Nanobody variants against a bacterial dehydratase

The target is a putative pterin-4-alpha-carbinolamine dehydratase from bacteria.

Target sequence: MDQDLQHAHCVPCEGGVAPLDAERVGLLLRSLSQWQVAGQAIRREFRFKNFYETMAFVNAVAWISHREDHHPDLELGYNRCVVHYSTHAIGGLSENDFICAARVDALLT

Starting nanobody, numbered sequentially rather than by an antibody scheme: QLQLVESGGGLVQAGGSMRLSCAASRNIKFYYMGWHRQAPGKQRELVAKILLKLRDYADSVKGRFTISRDNTKNTVYLQMNSLKVEDTAVYYCAADVSPELRTYWGQGTQVTVSS

Structure prediction before any mutation:
Amino acid sequence: MDQDLQHAHCVPCEGGVAPLDAERVGLLLRSLSQWQVAGQAIRREFRFKNFYETMAFVNAVAWISHREDHHPDLELGYNRCVVHYSTHAIGGLSENDFICAARVDALLT
Amino acid sequence: QLQLVESGGGLVQAGGSMRLSCAASRNIKFYYMGWHRQAPGKQRELVAKILLKLRDYADSVKGRFTISRDNTKNTVYLQMNSLKVEDTAVYYCAADVSPELRTYWGQGTQVTVSS
Repeated sequence: MDQDLQHAHCVPCEGGVAPLDAERVGLLLRSLSQWQVAGQAIRREFRFKNFYETMAFVNAVAWISHREDHHPDLELGYNRCVVHYSTHAIGGLSENDFICAARVDALLT
Repeated sequence: QLQLVESGGGLVQAGGSMRLSCAASRNIKFYYMGWHRQAPGKQRELVAKILLKLRDYADSVKGRFTISRDNTKNTVYLQMNSLKVEDTAVYYCAADVSPELRTYWGQGTQVTVSS
């Protein structure tokens, strides 16, 4: 039922909605095996050959963020990018975080 | 030093289809690639762009044109369906290579759509 995350679209997530519970998070992570929970976020580290390839990836992530109006936090180095998704408005994880994570994964397949 | 060579243009009837190709002289996997067009007396306009698996289109061609890429052949394609007379233009392949802060252009290929 929830297996086609990379083709779903984010919806506005207003305050007052509870974050996803651990059971639901676990289910969504089955299709995102390289992502892991870190505090109130999910994260994945991506590695590249050099800074040019790293920044091309970052620009593609920005493109996804603009389209979906849902933005990650990024940690950047010469050949790495760590992508963090969370939903600040609800203090935890929403389906948007998993949708965007799936879209980011699809950039490299 | 990046060379881009377009091909596949020509004459086609309205309603028809055509595929343009852009051969690049080096690997383009991480390049921001696009197709632009320029009709006589008009400014060059973006038609489609691609970065990794992301694609976007000008409103005037959305649903009719598809940009794609074959990284093993260093080639970008523009599939044009349901062509209209207003699609008549010279079509240019472009690459934005951000570390160089430079746009590379091909020489262009003519597409003429007759009614």

Every structure and binding outcome here is a computer prediction, not a measurement.

1. Does binding get worse or better with Lys53→Asp in the binder's CDR2? Worse, according to the prediction. In the starting design, our first baseline, Lys53 rests against target Leu107 and hydrogen-bonds to the backbone of target Thr109. The aspartate variant cannot be placed on the target with confidence. Aspartate is shorter and oppositely charged, so it probably supplies neither lysine's hydrocarbon stem nor its hydrogen-bond donor. Lys53 stays.

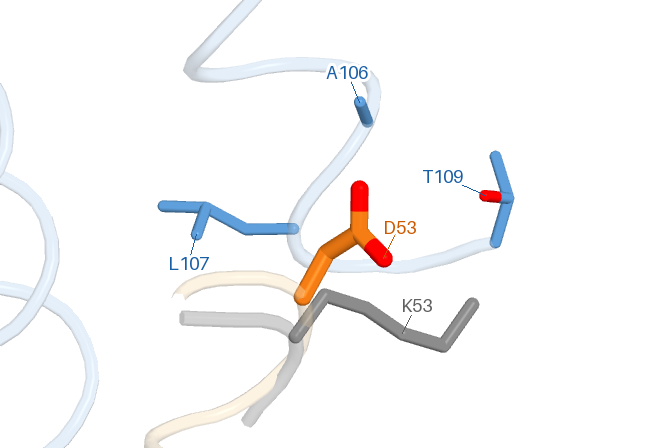
Lys53→Asp near target Ala106, Leu107 and Thr109, with the old side chain gray, the new one orange and target residues blue. Throughout, dashed lines are the polar contacts of just the one model drawn; some don't hold up in repeat predictions, and the text doesn't count them.

2. If the baseline acquires Leu54→Ile in CDR2, which way does predicted binding move? Probably nowhere; it stays about level. Binder Leu54 lies against target Ala60, Trp63, Ile64 and Leu107, a hydrophobic patch formed by helices. Isoleucine keeps these partners and also reaches target Arg67. The two side chains match in size and greasiness, which may explain why either fits. The baseline keeps leucine.

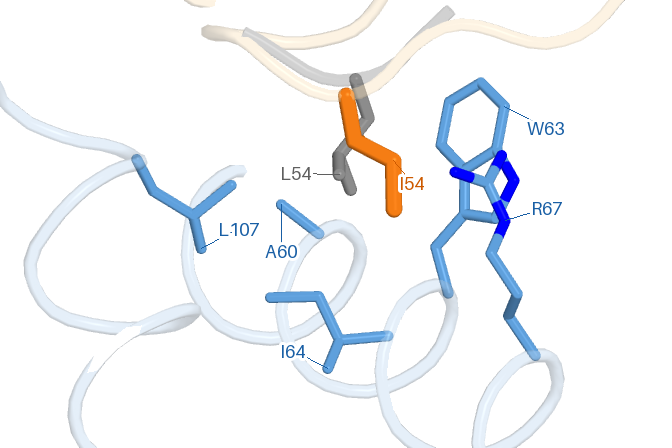
Leu54→Ile among target Ala60, Trp63, Ile64, Arg67 and Leu107.

3. Is Arg55→Trp in CDR2 predicted to strengthen or weaken binding? To strengthen it. With either residue, binder position 55 makes a backbone hydrogen bond to target Arg67, and the variant even loses the contact between binder Asp56 and target Trp63. The contacts therefore do not explain the gain, although removing a positive charge near the target's arginine could help. Trp55 joins the baseline.

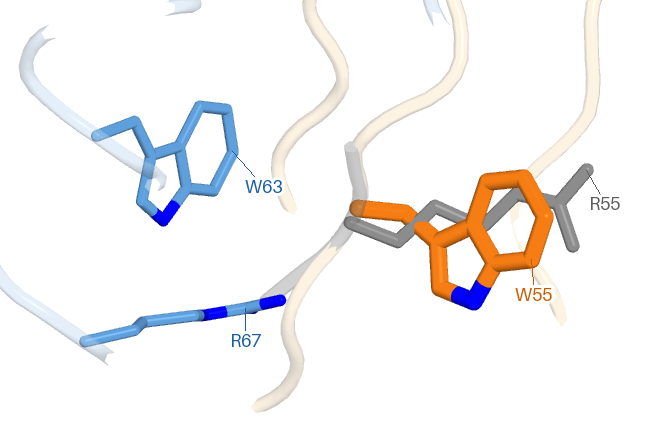
Arg55→Trp beside target Trp63 and Arg67.

4. Is a variant combining Leu54→His in CDR2 with Pro99→Tyr in CDR3 predicted to improve on the baseline? No, it is a large step backward. Binder Leu54 occupies the hydrophobic patch around target Trp63 and Ile64, while binder Pro99 leans on target Tyr52. With both replaced, no reliable binding arrangement emerges. Histidine may be too polar for the patch, or tyrosine may disturb a loop shaped by proline, but this variant cannot separate the two. Neither is kept.

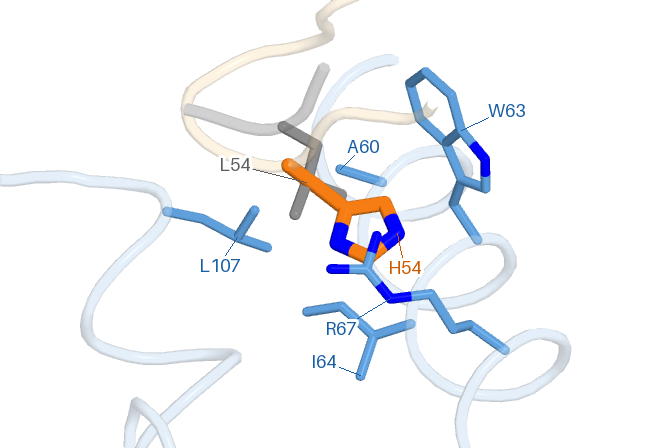
Leu54→His with target Ala60, Trp63, Ile64, Arg67 and Leu107.

5. Should we expect better or worse binding from Phe30→Arg in CDR1? Much worse, by the prediction. The ring of binder Phe30 sits against target Phe48, Glu53 and Ala56, whereas the arginine variant's placement is uncertain. A positive charge might look attractive beside that glutamate, but the result suggests that nonpolar packing against the target's phenylalanine and alanine matters more. Phe30 remains.

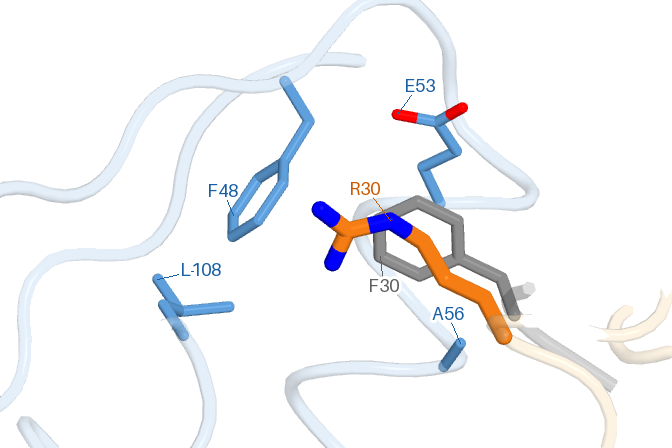
Phe30→Arg near target Phe48, Glu53, Ala56 and Leu108.

6. Suppose the baseline takes on Leu52→Gln in CDR2: where does computed binding go? Sharply downward. Binder Leu52 only grazes target Ala56, Phe57, Ala60 and Leu107, yet with glutamine there is no convincing docked structure. All these neighbors are nonpolar, so an amide may lose its water without finding a hydrogen-bond partner. Light contact does not make a position free to change, and leucine stays.

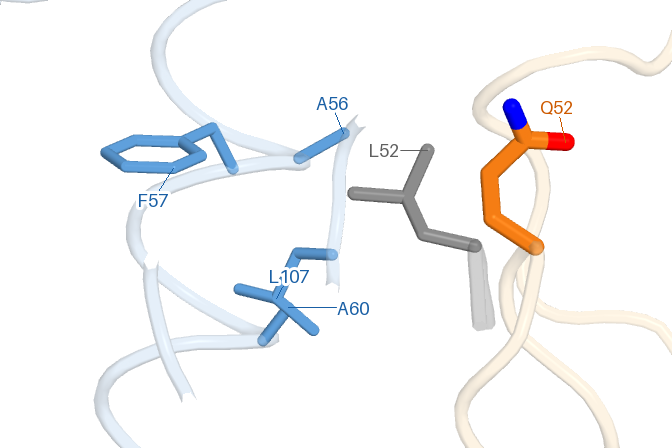
Leu52→Gln, overlaid on the earlier design's pose, with target Ala56, Phe57, Ala60 and Leu107.

7. Does Phe30→His in CDR1 strengthen or weaken predicted binding? It weakens it greatly. Phenylalanine's fit against target Phe48, Glu53 and Ala56 gives way to a complex too uncertain to interpret. Histidine keeps a flat ring, but a smaller and more polar one. Together with the arginine result, this suggests that the site needs hydrophobic surface and that a ring alone is insufficient. The baseline is unchanged.

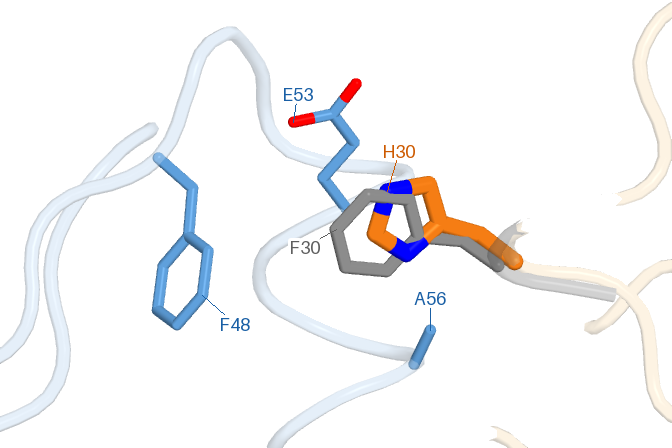
Phe30→His beside target Phe48, Glu53 and Ala56.

8. Would you expect Leu51→Phe in CDR2 to be an improvement? It is predicted to be a major setback. Binder Leu51 nestles against Asn59, Ala60 and Trp63 on a target helix, and the phenylalanine variant finds no well-defined position. Both residues are hydrophobic, so the likelier problem is shape: a broad, rigid ring may not fit so close to the helix. Leu51 is retained.

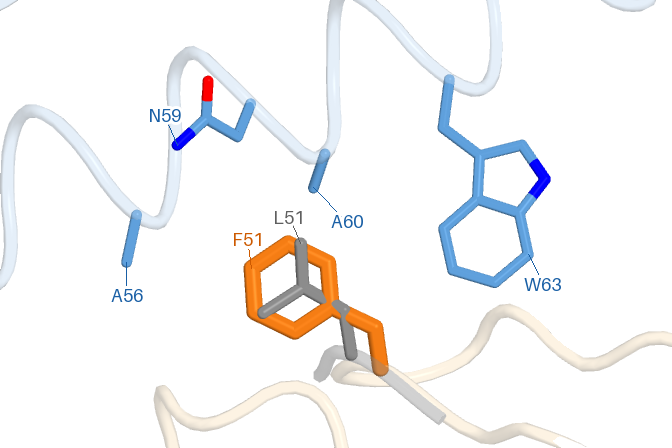
Leu51→Phe near target Ala56, Asn59, Ala60 and Trp63.

9. With Trp55 now in the binder, does Leu54→Ile make binding worse or better? Better, the prediction says. As before, isoleucine keeps target Ala60, Trp63, Ile64 and Leu107 and adds Arg67. This time binder Leu52 also settles against target Phe57 and Leu108, suggesting that CDR2 seats more closely. The same substitution is neutral alongside binder Arg55, so its value appears to depend on its neighbor. Ile54 enters the baseline.

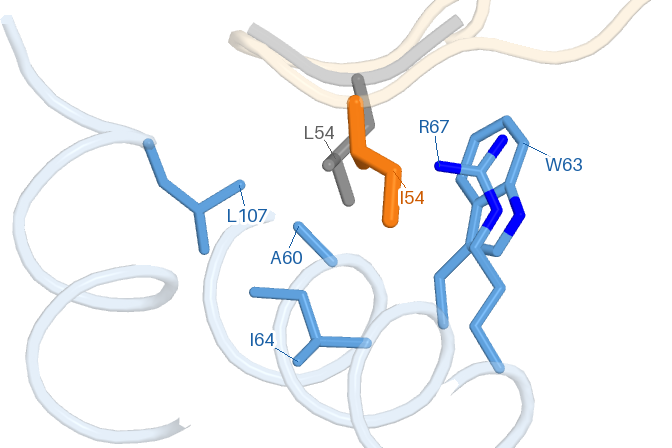
Leu54→Ile surrounded by target Ala60, Trp63, Ile64, Arg67 and Leu107.

10. If this baseline acquires Trp55→Thr in CDR2, which direction does modelled binding take? Steeply downward. The backbone hydrogen bond to target Arg67 is present before and after, so the contacts leave the loss unexplained. Perhaps the large ring supports the loop's shape in a way that small, branched threonine cannot. Trp55 stays.

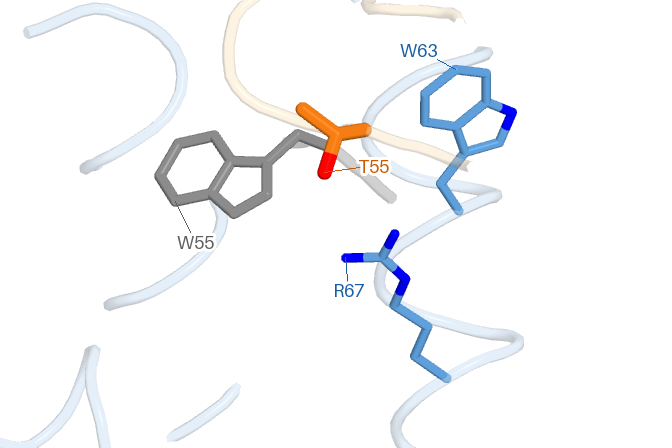
Trp55→Thr next to target Trp63 and Arg67.

11. Is Leu51→Ile in CDR2 expected to tighten or loosen binding? To loosen it considerably. Leucine meets target Asn59, Ala60 and Trp63, but its isomer yields no trustworthy placement. Isoleucine branches closer to the backbone, which may crowd the loop or misdirect the side chain's tip. As with phenylalanine, hydrophobicity alone seems insufficient here, and a swap that suits binder position 54 does not transfer. Leu51 remains.

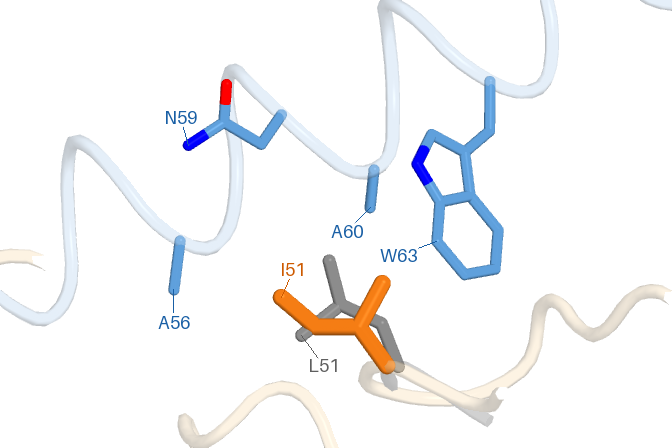
Leu51→Ile with target Ala56, Asn59, Ala60 and Trp63.

12. Does Leu52→Ile, next along CDR2, improve on the baseline? No, predicted binding is far weaker. Binder Leu52 now contacts target Phe57, Leu107 and Leu108, and isoleucine keeps only Leu107. Moving the branch toward the backbone apparently costs the reach needed to span this patch. Taken with the glutamine variant, the position seems to require both leucine's shape and its nonpolar character, and leucine is kept.

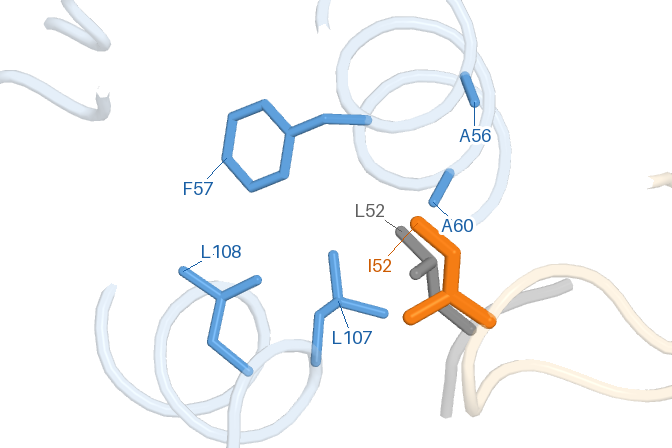
Leu52→Ile among target Ala56, Phe57, Ala60, Leu107 and Leu108.

13. Does binding get worse or better when CDR1 takes Tyr31→Val and Tyr32→Phe together? Better, as computed. Binder Tyr31 touches target Tyr52, while valine has no lasting contact with the target. At binder position 32, phenylalanine sheds the hydroxyl but keeps a ring against target Trp63. A less polar ring may suit that tryptophan, or the smaller valine may let the loop settle, but neither substitution can be credited alone. Both pass into the baseline.

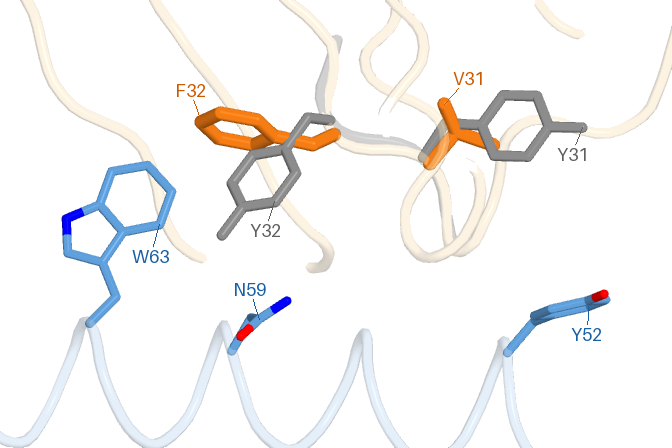
Tyr31→Val and Tyr32→Phe near target Tyr52, Asn59 and Trp63.

14. Imagine Trp55→Thr on this updated baseline: which way does predicted binding move? Downward. Once more the backbone hydrogen bond to target Arg67 survives, and the contacts offer no explanation. The penalty is smaller than before, but its appearance in both backgrounds suggests that tryptophan contributes something beyond direct contact. The baseline holds on to Trp55.

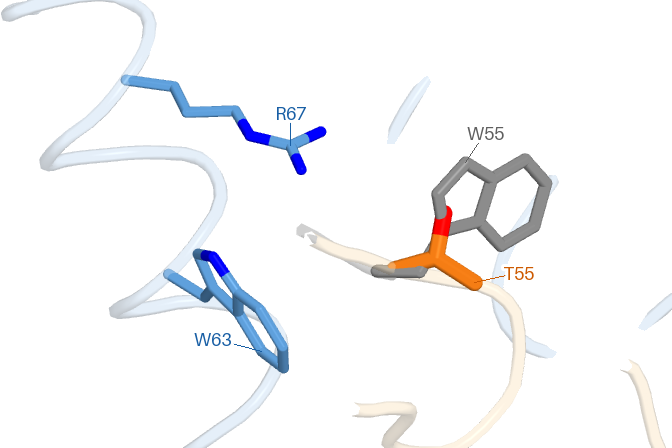
Trp55→Thr alongside target Trp63 and Arg67.

15. Is Lys49→Thr in CDR2 predicted to strengthen or weaken binding? To weaken it severely. Binder Lys49 lies against target Trp63, whereas threonine makes no persistent contact, presumably because it is too short. The effect also spreads: binder Leu52 loses its packing with target Phe57, Leu107 and Leu108. The long lysine may therefore help position the whole loop, and it stays.

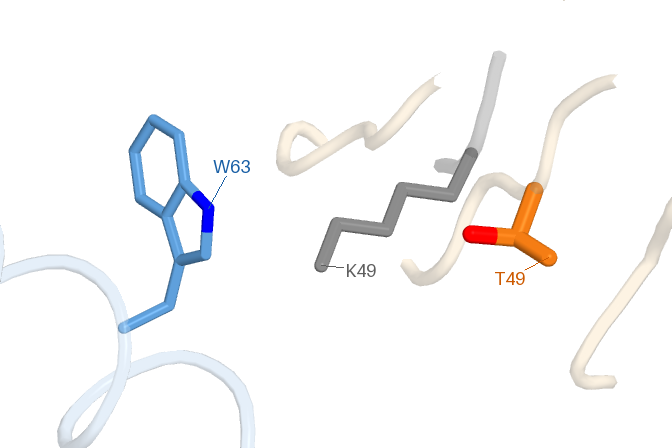
Lys49→Thr beside target Trp63.

16. Would Asp56→Gly in CDR2 be an advance on the baseline? No, the prediction is a step backward. In this baseline binder Asp56 again rests against target Trp63, while glycine merely brushes target Trp63 and Arg67. Removing the side chain takes away packing surface, and glycine's flexibility may also make the loop harder to hold in place. Asp56 is retained.

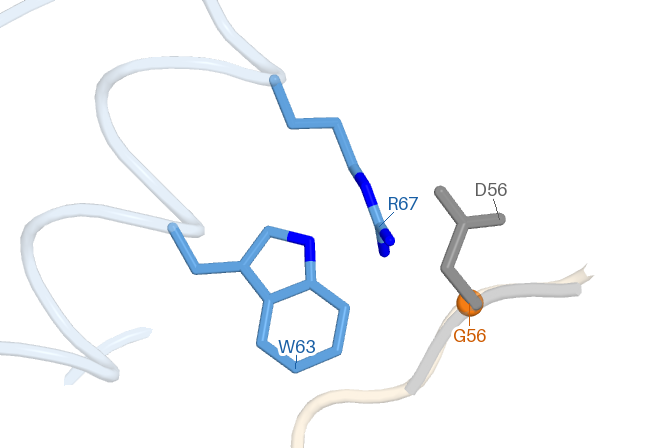
Asp56→Gly near target Trp63 and Arg67.

17. Is binding better or worse with Leu51→Pro in CDR2? Far worse, the calculation indicates. Where leucine fits against target Asn59, Ala60 and Trp63, the proline variant has no dependable bound structure. Proline restricts the backbone, removes its amide hydrogen and lacks leucine's reach. Along with phenylalanine and isoleucine, it points to a site closely matched to leucine's shape. The baseline stands.

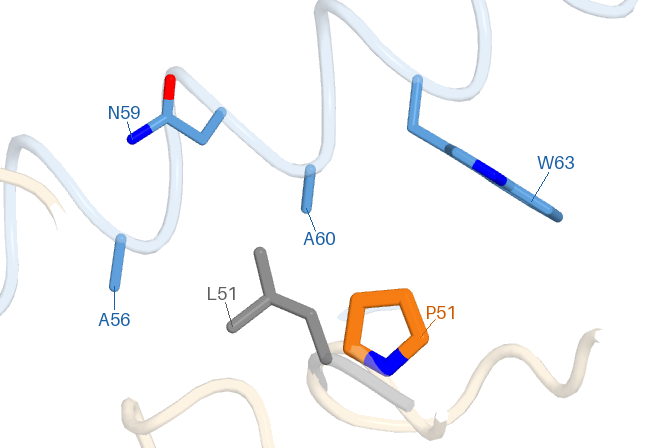
Leu51→Pro with target Ala56, Asn59, Ala60 and Trp63.

The best design overall is variant 13, which carries Tyr31→Val, Tyr32→Phe, Leu54→Ile and Arg55→Trp. Its predicted binding is far better than that of the starting nanobody, and confidence in its modelled interface is moderate.

Final sequence: QLQLVESGGGLVQAGGSMRLSCAASRNIKFVFMGWHRQAPGKQRELVAKILLKIWDYADSVKGRFTISRDNTKNTVYLQMNSLKVEDTAVYYCAADVSPELRTYWGQGTQVTVSS

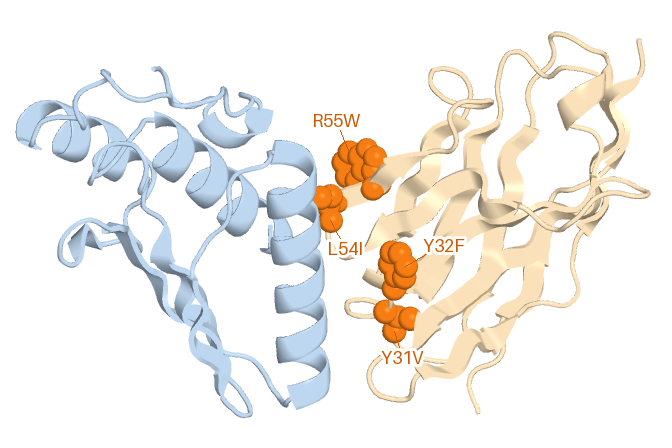
The whole final complex, with the target pale blue, the binder pale orange and side chains that differ from the start as orange spheres.

What does this target want from a binder? The predictions favor a CDR2 that lays precisely shaped hydrophobic side chains on the target's helices. Binder Leu51 meets target Asn59, Ala60 and Trp63; binder Leu52 spans target Phe57, Leu107 and Leu108; and binder Ile54 covers the patch around target Ile64. Target Trp63 is the hub, also touched by binder Phe32, Lys49, Ile54 and Asp56.

Around that core, the predictions favor a nonpolar ring at binder position 30 and a long hydrogen-bond donor, lysine, at 53 to reach the backbone of target Thr109. They also prefer tryptophan at binder position 55, although its contacts do not show why. Binder Pro99 still meets target Tyr52 but is never varied alone, and tyrosine at binder position 31 is dispensable, at least alongside Phe32.

In the binder, the changes to avoid are polar residues at 30 and 52, aspartate at 53, and small replacements at 49, 55 and 56. Even swapping leucine for isoleucine calls for care: the predictions strongly disfavor it at 51 and 52, and favor it at 54 only once Trp55 is present.